# Reshaping a nanobody against a NifU-like domain

The target is a NifU N-terminal domain-containing protein from Candidatus Paceibacterota, of a family associated with iron-sulfur cluster assembly. Its site is a largely helical surface mixing hydrophobic and charged side chains.

Target sequence: MDDLYHEELLEAARNPHNKGQLPDADLSSPPATNSCGDSCHIFLKLSDDKRSISTLSWEGTGCVISTASLSLLSDHIRGKKVIEVLAWDEQTLLGWLGIESFSTARKKCLLLGLNTVQKLLAKT

Starting nanobody: QVQLVESGGGLVQAGGSLRLSCAASGATFSRLVMTWFRQAPGKEREFVAAVTPKNGFTTYLPSVKGRFTISRDNAKNTVYLQMSSLKPEDTAVYYCGGLYVSPDPSKPPIDYWGQGTQVTVSS

Modelled complex:
């Protein structure tokens, strides 16, 4: 197993990026949960034409995987087109982590943040 | 590798309807975000609509929301744009697009484009 993979997960858990509320967000989700007991609340600021993500901020609690996923999502989403973000999936997130696959239970932790963002963007 | 061919354009009176089709060839249709863009003479290409491959999420240019509907038929490798309540300002060449987003963050998305189909809305 790649030592870099373990260090990225542990670092995200200790120092998650972009955690916090965003008072003037363009979009915010209701709190979302999964069967693993993870929770998140997503705040998005969009570009002026509303076709790109300016920033993502988030609140929540959860396991190391859900925290790392939200932290990485918040970094990778900056400046991305909405249609690109809507195309992201499990393979996208695993690629950021350098992981080939997860168990079914870990997939739920991995995907909570992304699914929440995509549902929020699809309503616009 | 991916080829996109639009059809269904033409001349239509304001208030009318038109359905565009885009046939895709290639093995990757089921992984593409399918899109429609348009370009009026002397203007930049403008996003119109998109539909995602797995969840079927749609998004629209605000000025067409409620009038245009994008849909996809994965069995036929085809995407559609149903246009209604057409206005003269909808006159443009309409381009079908396909967007592949790699899971590798060091790789840019890959855009595929068709040749376009003309839509002309007369008053």
């Amino acid at each position: 197993m790649d030592d870099l993979y373990h260090e990225e997960l542990l670092e995200a858990a200790r120092n998650p990026h972009n955690k916090g509320q965003l008072p003037d967000a363009d979009l915010s989700s209701p709190p979302a949960t999964n069967s693993c007991g993870d929770s998140c609340h997503i705040f998005l600021k969009l570009s002026d034409d509303k076709r790109s993500i300016s920033t993502l901020s988030w609140e929540g609690t959860g396991c190391v995987i859900s925290t790392a996923s939200l932290s990485l999502l918040s970094d990778h989403i900056r400046g991305k087109k909405v249609i690109e973000v809507l195309a992201w999936d499990e393979q996208t997130l695993l690629g950021w982590l350098g992981i080939e696959s997860f168990s079914t239970a870990r997939k739920k932790c991995l995907l909570l943040g992304l699914n929440t963002v995509q549902k929020l963007l699809a309503k616009t | 590798q991916v080829q996109l061919v639009e059809s269904g354009g033409g001349l239509v009176q304001a208030g009318g309807s038109l359905r565009l089709s885009c046939a895709a060839s290639g093995a990757t249709f089921s992984r593409l975000v399918m899109t429609w863009f348009r370009q009026a003479p002397g203007k930049e290409r403008e996003f119109v609509a998109a539909v995602t491959p797995k969840n079927g999420f749609t998004t629209y240019l605000p000025s067409v929301k409620g009038r245009f509907t994008i849909s996809r038929d994965n069995a036929k490798n085809t995407v559609y744009l149903q246009m209604s309540s057409l206005k003269p300002e909808d006159t443009a060449v309409y381009y079908c697009g396909g967007l592949y987003v790699s899971p590798d963050p060091s790789k840019p998305p890959i855009d595929y484009w068709g040749q376009g189909t003309q839509v002309t809305v007369s008053s």

Numbering runs sequentially along each chain, without an antibody scheme. All structures and binding effects here come from computation, with no laboratory measurement behind them.

Initially, the nanobody's binding loops (CDR1, CDR2 and CDR3) cover the target's Ile83, Glu84, Leu86 and Ala87, reaching toward Trp96 and Gln118. Substitutions are always in the nanobody, and each design is built on and compared with the running best, at first the starting sequence.

## Design 1: p.Leu99His/p.Pro103Leu

What happens when CDR3 gains a histidine and trades a proline for leucine?

Prediction: The pair is strongly disfavored by the calculation. Leu99 originally rests against target Ile83 and Glu84, and Pro103 against target Gln91. The variant has no reliable binding pose. Histidine may be too polar here, or the loop may miss proline's rigidity.

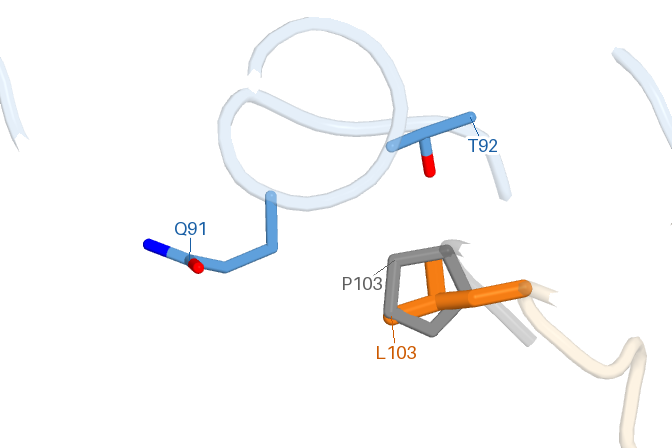
p.Pro103Leu near target Gln91 and Thr92, with the old side chain gray, the new one orange and target residues blue. These views use one predicted model apiece and draw its polar contacts as dashes; some don't hold up in repeat predictions, and the text doesn't count them.

## Design 2: p.Thr58Pro/p.Thr59Leu/p.Val101Gln

How does replacing two CDR2 threonines and a CDR3 valine play out?

Prediction: A far weaker binder is expected. Thr58 and Thr59 only graze target Ala122 and Ile83, respectively, while Val101 lies against target Glu84 and Ala87. The variant cannot be placed confidently. Proline could distort the backbone, and glutamine makes a nonpolar contact polar.

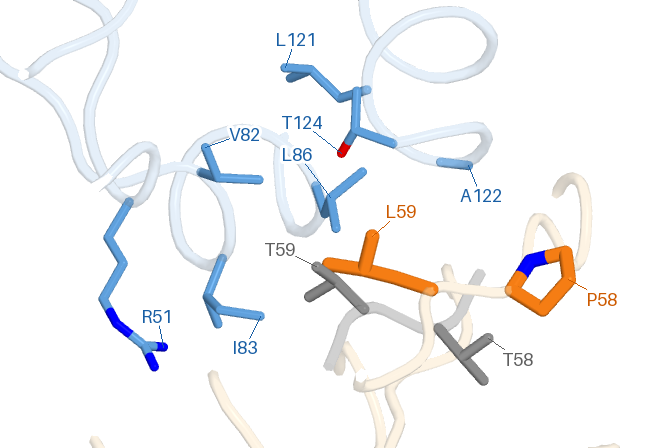
p.Thr58Pro and p.Thr59Leu near target Ile83, Leu86 and Ala122.

## Design 3: p.Ala50Ser/p.Phe57Val/p.Pro105Glu

What comes of a smaller residue at 57 and polar ones at 50 and 105?

Prediction: These substitutions are predicted to be highly deleterious. In the running best, Ala50 touches target Ile83, Phe57 covers target Leu86, Gln118 and Ala122, and Pro105 meets target Gly95 and Trp96. Each substitution reduces hydrophobic character, which may be why no convincing pose emerges.

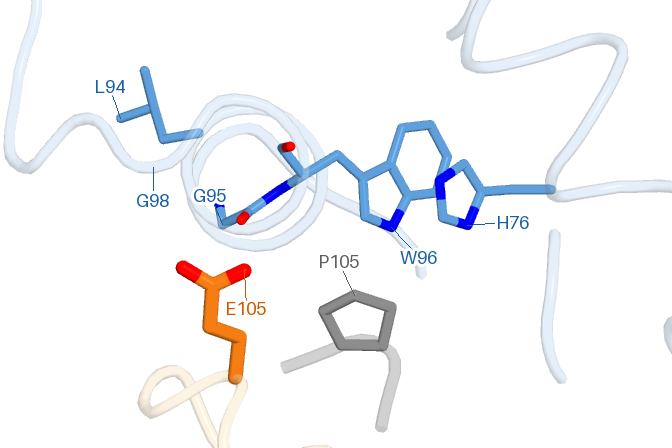
p.Pro105Glu near target Gly95 and Trp96, overlaid on the earlier pose.

## Design 4: p.Thr52Val/p.Pro103Ala/p.Pro105Ala

What if a CDR2 hydroxyl and two CDR3 proline rings are removed?

Prediction: The calculation disfavors this design. Thr52 originally contacts target Leu86, and the prolines line target Gln91, Gly95 and Trp96. The new pose is uncertain. Valine nearly matches threonine's shape, but the alanines offer less surface and probably loosen the loop.

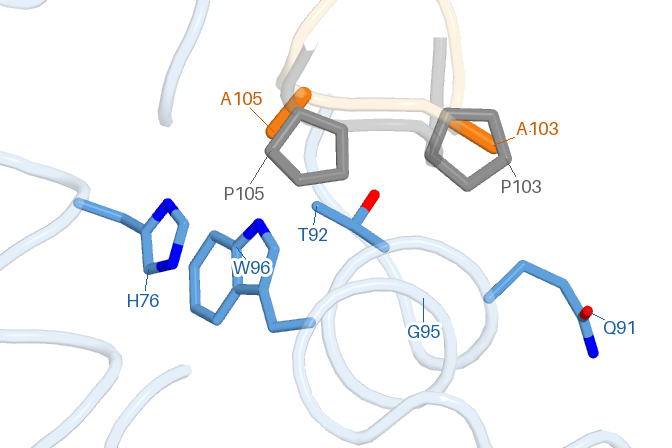
p.Pro103Ala and p.Pro105Ala near target Gln91, Gly95 and Trp96.

## Design 5: p.Val33Lys/p.Phe57Ser

How do lysine in CDR1 and serine in CDR2 fare?

Prediction: Together they are predicted to be very harmful. Val33 sits against target Ala87, a cramped, nonpolar setting for a long charged chain. Serine, meanwhile, cannot cover target Leu86 and Ala122 as Phe57 does. Either could account for the lack of a dependable pose.

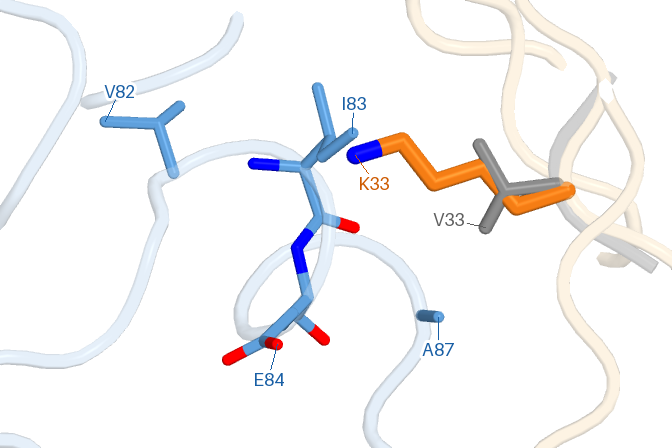
p.Val33Lys near target Ile83 and Ala87, overlaid on the earlier pose.

## Design 6: p.Arg31Val/p.Phe57Trp/p.Thr59His

What do larger CDR2 side chains do alongside a valine in CDR1?

Prediction: The combination is predicted to be neutral, and the running best stays. Trp57 keeps phenylalanine's contacts and adds target Lys119. Where Thr59 brushes target Ile83, His59 lies against target Val82, Leu86 and Thr124 and hydrogen-bonds to the Leu121 backbone. Val31 gives up arginine's light touch on target Gln91. This edge appears to have room for rings, though the extra contacts bring no net gain.

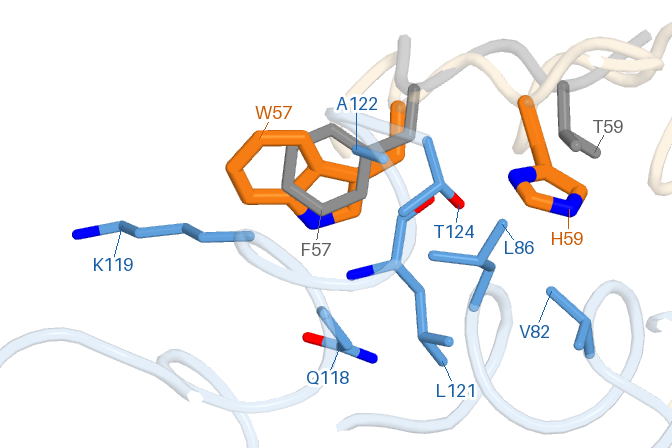
p.Phe57Trp and p.Thr59His near target Leu86, Lys119 and Leu121.

## Design 7: p.Gly56Asn/p.Phe57Tyr/p.Tyr100Asp

What follows from adding polarity to CDR2 and an acid to CDR3?

Prediction: The calculation strongly disfavors the set. Neither Gly56 nor Tyr100 holds a steady target contact, but both may support loop shape. Tyrosine adds only a hydroxyl to the ring covering target Leu86 and Ala122. With no trustworthy pose, the cause remains open.

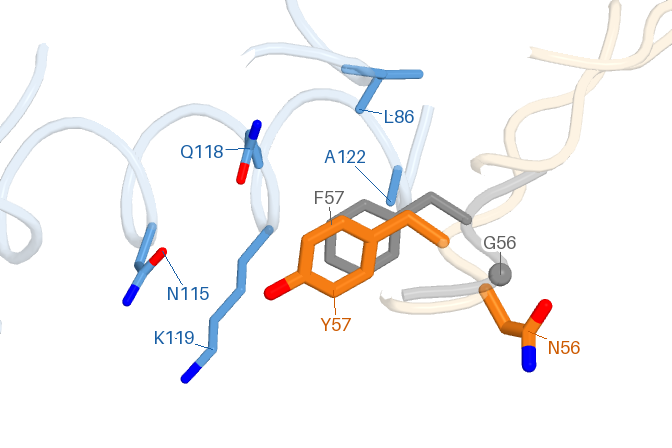
p.Gly56Asn and p.Phe57Tyr near target Leu86, Gln118 and Ala122.

## Design 8: p.Thr58Gly/p.Pro105Val

What is the effect of glycine in CDR2 with valine in CDR3?

Prediction: This is expected to be a much weaker binder. Thr58 hardly reaches target Ala122, whereas Pro105 rests on target Gly95 and Trp96. Valine is still nonpolar, but both substitutions free the backbone, a possible reason the pose becomes uncertain.

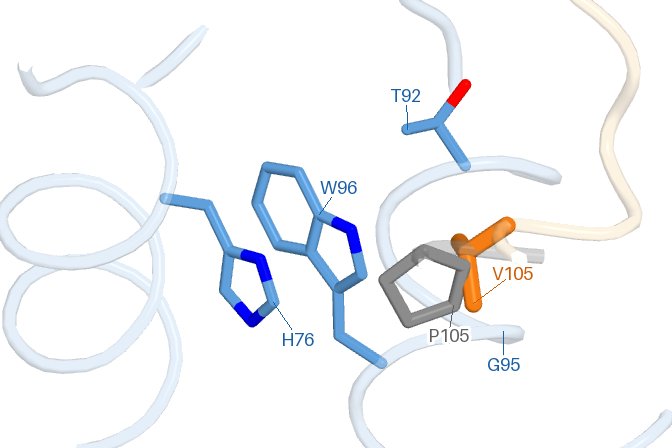
p.Pro105Val near target Gly95 and Trp96.

## Design 9: p.Thr52His/p.Phe57Tyr

How does CDR2 respond to histidine and tyrosine together?

Prediction: The pair is predicted to be severely deleterious. Thr52 and Phe57 both lean on target Leu86, and the variant finds no reliable pose. Histidine may crowd this shared spot. Tyr57 has now appeared in two disfavored designs, but never alone.

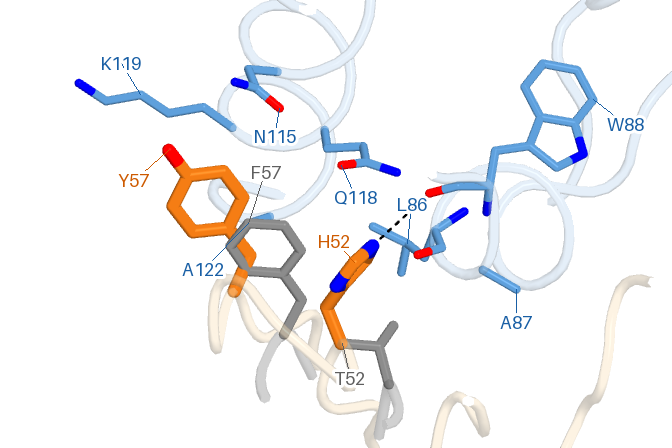
p.Thr52His and p.Phe57Tyr near target Leu86, Ala87 and Gln118.

## Design 10: p.Val33Ala/p.Pro109Thr

What happens with alanine in CDR1 and threonine in CDR3?

Prediction: The pair is predicted to be beneficial and becomes the running best. Ala33 touches target Ile83, where valine touched Ala87. Thr109 keeps proline's contact with target Glu84 and adds a hydrogen bond to it.

Elsewhere, nanobody Pro53 meets target Ala87 and nanobody Asp111 forms a salt bridge with target Lys81, while framework Phe47 leaves target Ile83. A smaller residue at 33 may let the surfaces settle together, though neither substitution is tested alone.

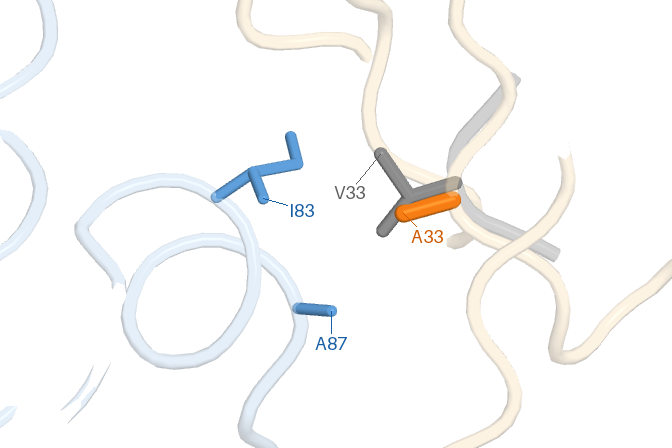
p.Val33Ala near target Ile83 and Ala87.

## Design 11: p.Pro53Trp/p.Phe57Leu/p.Pro103Leu

What does reshuffling hydrophobic side chains across CDR2 and CDR3 do?

Prediction: A far weaker binder is expected. Pro53 sits on target Ala87, where tryptophan may not fit. Leucine lacks the flat face that Phe57 presents to target Leu86, Gln118 and Ala122. Pro103 now only skims target Gln91 and Gly95, but may still stiffen CDR3. No credible pose results.

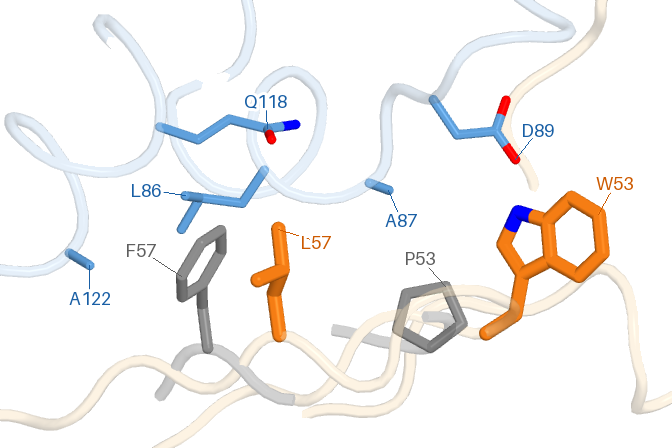
p.Pro53Trp and p.Phe57Leu near target Leu86, Ala87 and Gln118.

## Design 12: p.Thr52Tyr/p.Asn55Lys/p.Val101Ser

How do two longer CDR2 residues fare with a serine in CDR3?

Prediction: The trio is predicted to be very harmful. Thr52 nestles against target Leu86 and Ala87, so tyrosine could clash. Asn55 lightly touches target Gln118, and Val101 grazes the target around Ala87 and Trp88. The variant's placement is too uncertain to separate these effects.

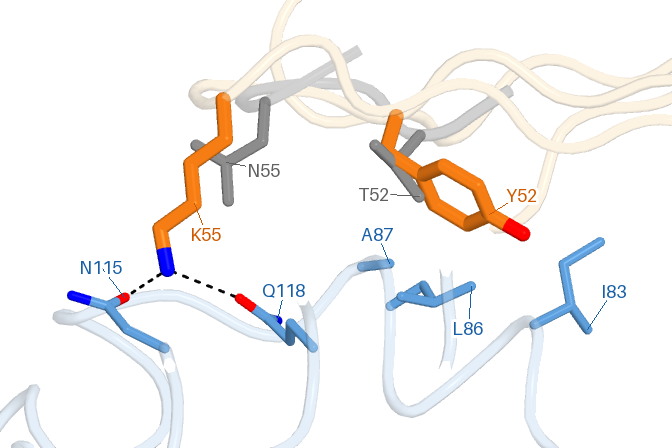
p.Thr52Tyr and p.Asn55Lys near target Leu86, Ala87 and Gln118.

## Design 13: p.Arg31His/p.Ala33Phe

What if CDR1 carries two aromatic rings?

Prediction: The calculation heavily disfavors them. In the running best, Arg31 forms a salt bridge with target Asp89, which shorter, mostly uncharged histidine is unlikely to keep. Phenylalanine adds considerable bulk where Ala33 meets target Ile83. The model gives no dependable pose.

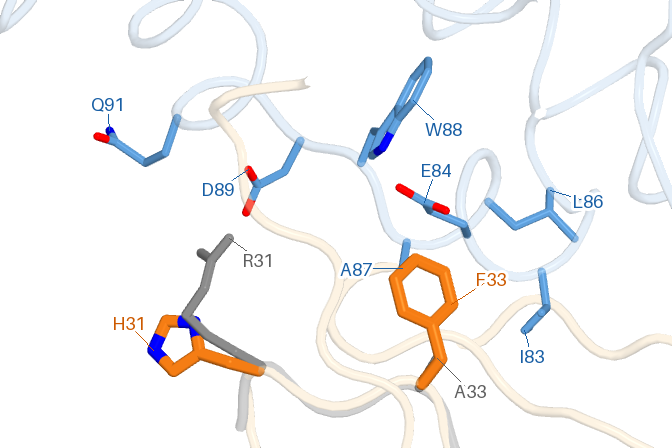
p.Arg31His and p.Ala33Phe near target Ile83, Ala87 and Asp89, overlaid on the earlier pose.

## Design 14: p.Pro53Leu/p.Thr109Pro/p.Asp111Glu

What comes of leucine at 53, proline back at 109 and a longer acid at 111?

Prediction: This is expected to be a stronger binder, and it becomes the running best. Leu53 loses proline's contact with target Ala87. Pro109 still rests on target Glu84, without the hydrogen bond, and Glu111 drops the salt bridge to target Lys81. These losses do not explain the gain, but they suggest that neither polar link is essential.

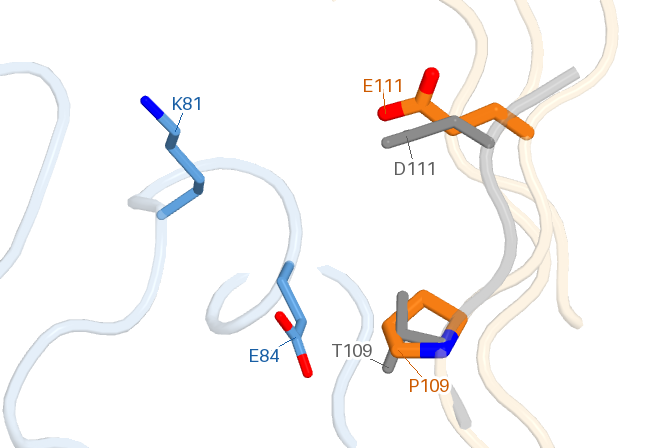
p.Thr109Pro and p.Asp111Glu near target Lys81 and Glu84.

## Design 15: p.Pro103Asn/p.Pro105Gln/p.Pro109Ala

How does CDR3 behave with three prolines replaced?

Prediction: The change is predicted to be strongly deleterious. Pro103 skims target Gln91 and Gly95, Pro105 sits on target Gly95, and Pro109 on target Glu84. No reliable pose remains. As with earlier replacements at 103 and 105, a more flexible loop is a plausible cause.

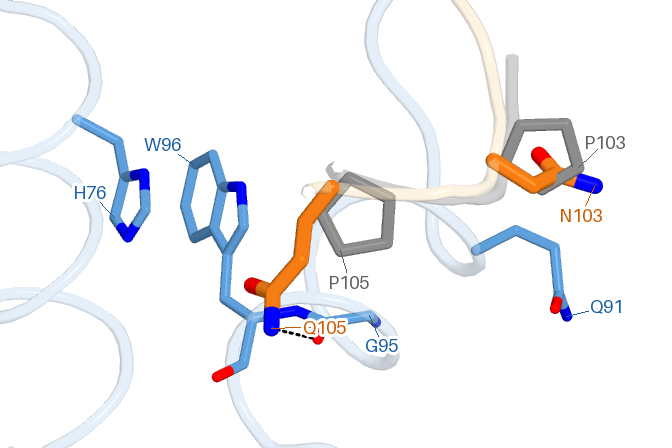
p.Pro103Asn and p.Pro105Gln near target Gln91, Gly95 and Trp96.

## Design 16: p.Arg31Lys/p.Lys54Arg/p.Pro103Ser

What happens when arginine and lysine trade places and CDR3 gains a serine?

Prediction: A much weaker binder is expected. Arg31 and Lys54 both form salt bridges with target Asp89, and the swap preserves charge while altering geometry. Pro103, lightly touching target Gln91 and Gly95, is also replaced, so the uncertain pose cannot be pinned on the swap.

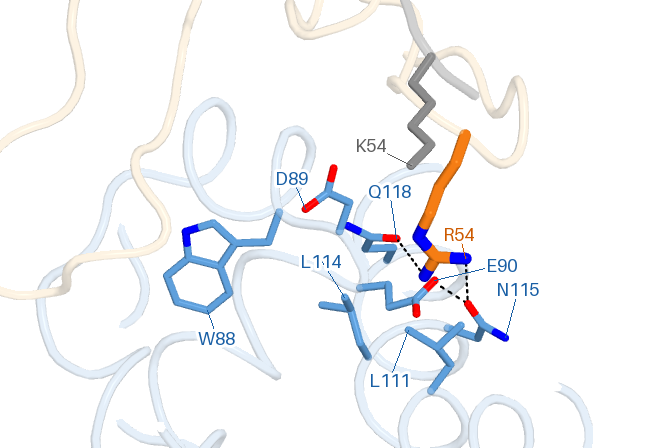
p.Lys54Arg near target Trp88, Asp89 and Glu90.

## Design 17: p.Ala33Ile/p.Thr52Gln/p.Pro109Leu

What is the effect of a larger side chain in each CDR?

Prediction: The set is predicted to be highly harmful. Ala33 contacts target Ile83, Thr52 target Leu86 and Ala87, and Pro109 target Glu84. The variant cannot be positioned with confidence. Crowding is a reasonable guess, consistent with the other enlargements at 33 and 52.

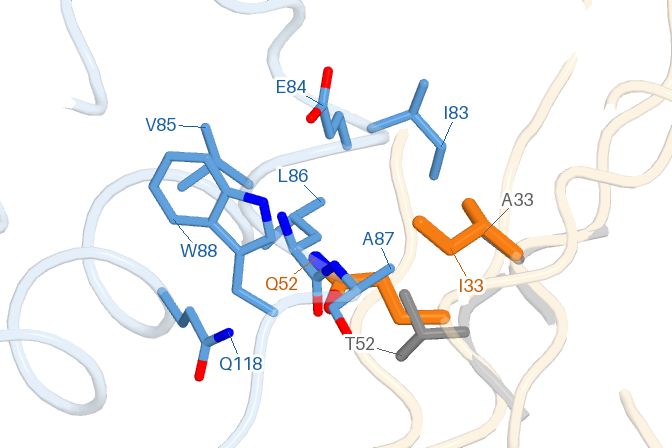
p.Ala33Ile and p.Thr52Gln near target Ile83, Leu86 and Ala87, overlaid on the earlier pose.

## Design 18: p.Lys54Gly/p.Lys107Glu/p.Pro108Lys

How does glycine in CDR2 combine with rearranged charges in CDR3?

Prediction: The calculation favors this design, making it the running best. Gly54 gives up lysine's salt bridge with target Asp89, and positions 107 and 108 have no steady target contact before or after.

The pose shifts. Nanobody Arg31 now lies against target Gln91, Ala33 moves from target Ile83 to Ala87, and Thr35 takes up target Ile83. Nanobody Ala50 leaves target Ile83, and Phe47 leaves target Arg51. Glycine may let CDR2 reseat itself, but no single substitution can be credited.

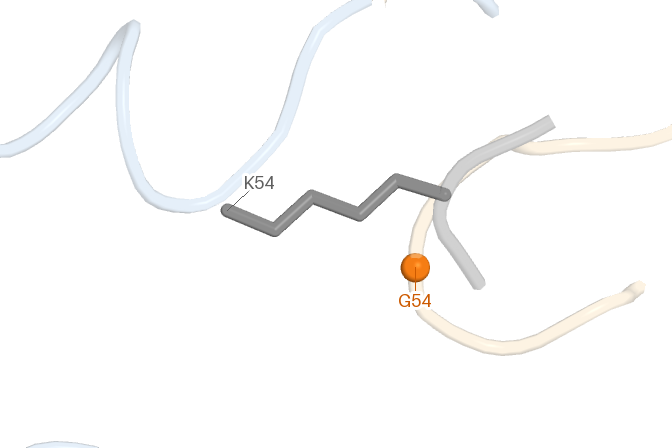
p.Lys54Gly with the old binder overlaid on the new pose, and no target residue close enough to draw.

## The resulting nanobody

Design 18 is the overall best, with a confidently modelled interface, and is expected to be a far stronger binder than the start. It carries p.Val33Ala/p.Pro53Leu/p.Lys54Gly/p.Lys107Glu/p.Pro108Lys/p.Asp111Glu.

Final sequence: QVQLVESGGGLVQAGGSLRLSCAASGATFSRLAMTWFRQAPGKEREFVAAVTLGNGFTTYLPSVKGRFTISRDNAKNTVYLQMSSLKPEDTAVYYCGGLYVSPDPSEKPIEYWGQGTQVTVSS

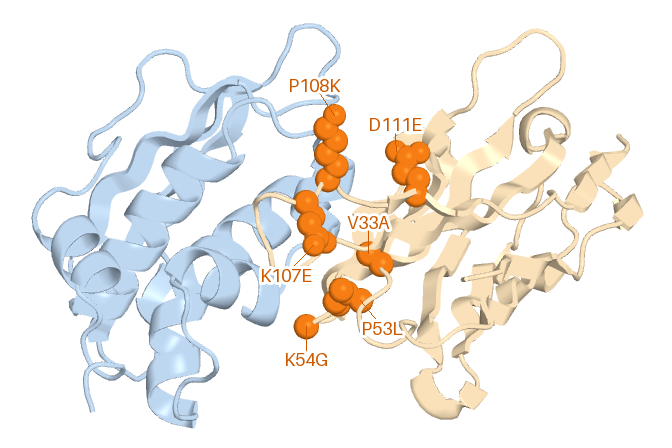
The final complex, with the target pale blue, the nanobody pale orange and side chains that differ from the start as orange spheres.

## What this target wants

The predictions favor compact side chains over the target's Ile83, Leu86 and Ala87. Nanobody Ala33 meets Ala87, Thr35 and Phe47 meet Ile83, and Thr52 meets Leu86. Nonpolar Leu99 and Val101 extend this patch over target Glu84 and Trp88.

At one edge, the predictions favor an aromatic ring at nanobody position 57, against target Asn115, Gln118 and Lys119. Phenylalanine is retained and tryptophan appears tolerated, while designs with tyrosine or smaller residues are disfavored. Nearby, nanobody Asn55 hydrogen-bonds to target Asn115 and Gln118, and Thr59 to the target's Ala122 backbone.

Target Asp89 pairs with nanobody Arg31 and touches Leu53, while its salt bridge to position 54 appears dispensable. In CDR3, the predictions favor keeping Pro103 and Pro105, the latter against target Trp96. Position 109 accepts proline or threonine beside target Glu84.

The changes to avoid, on these predictions, are added bulk at 33 or 52, a non-aromatic residue at 57, and loss of proline at 103 or 105. Because substitutions always come in groups, these are patterns across designs, and no single residue's effect is established.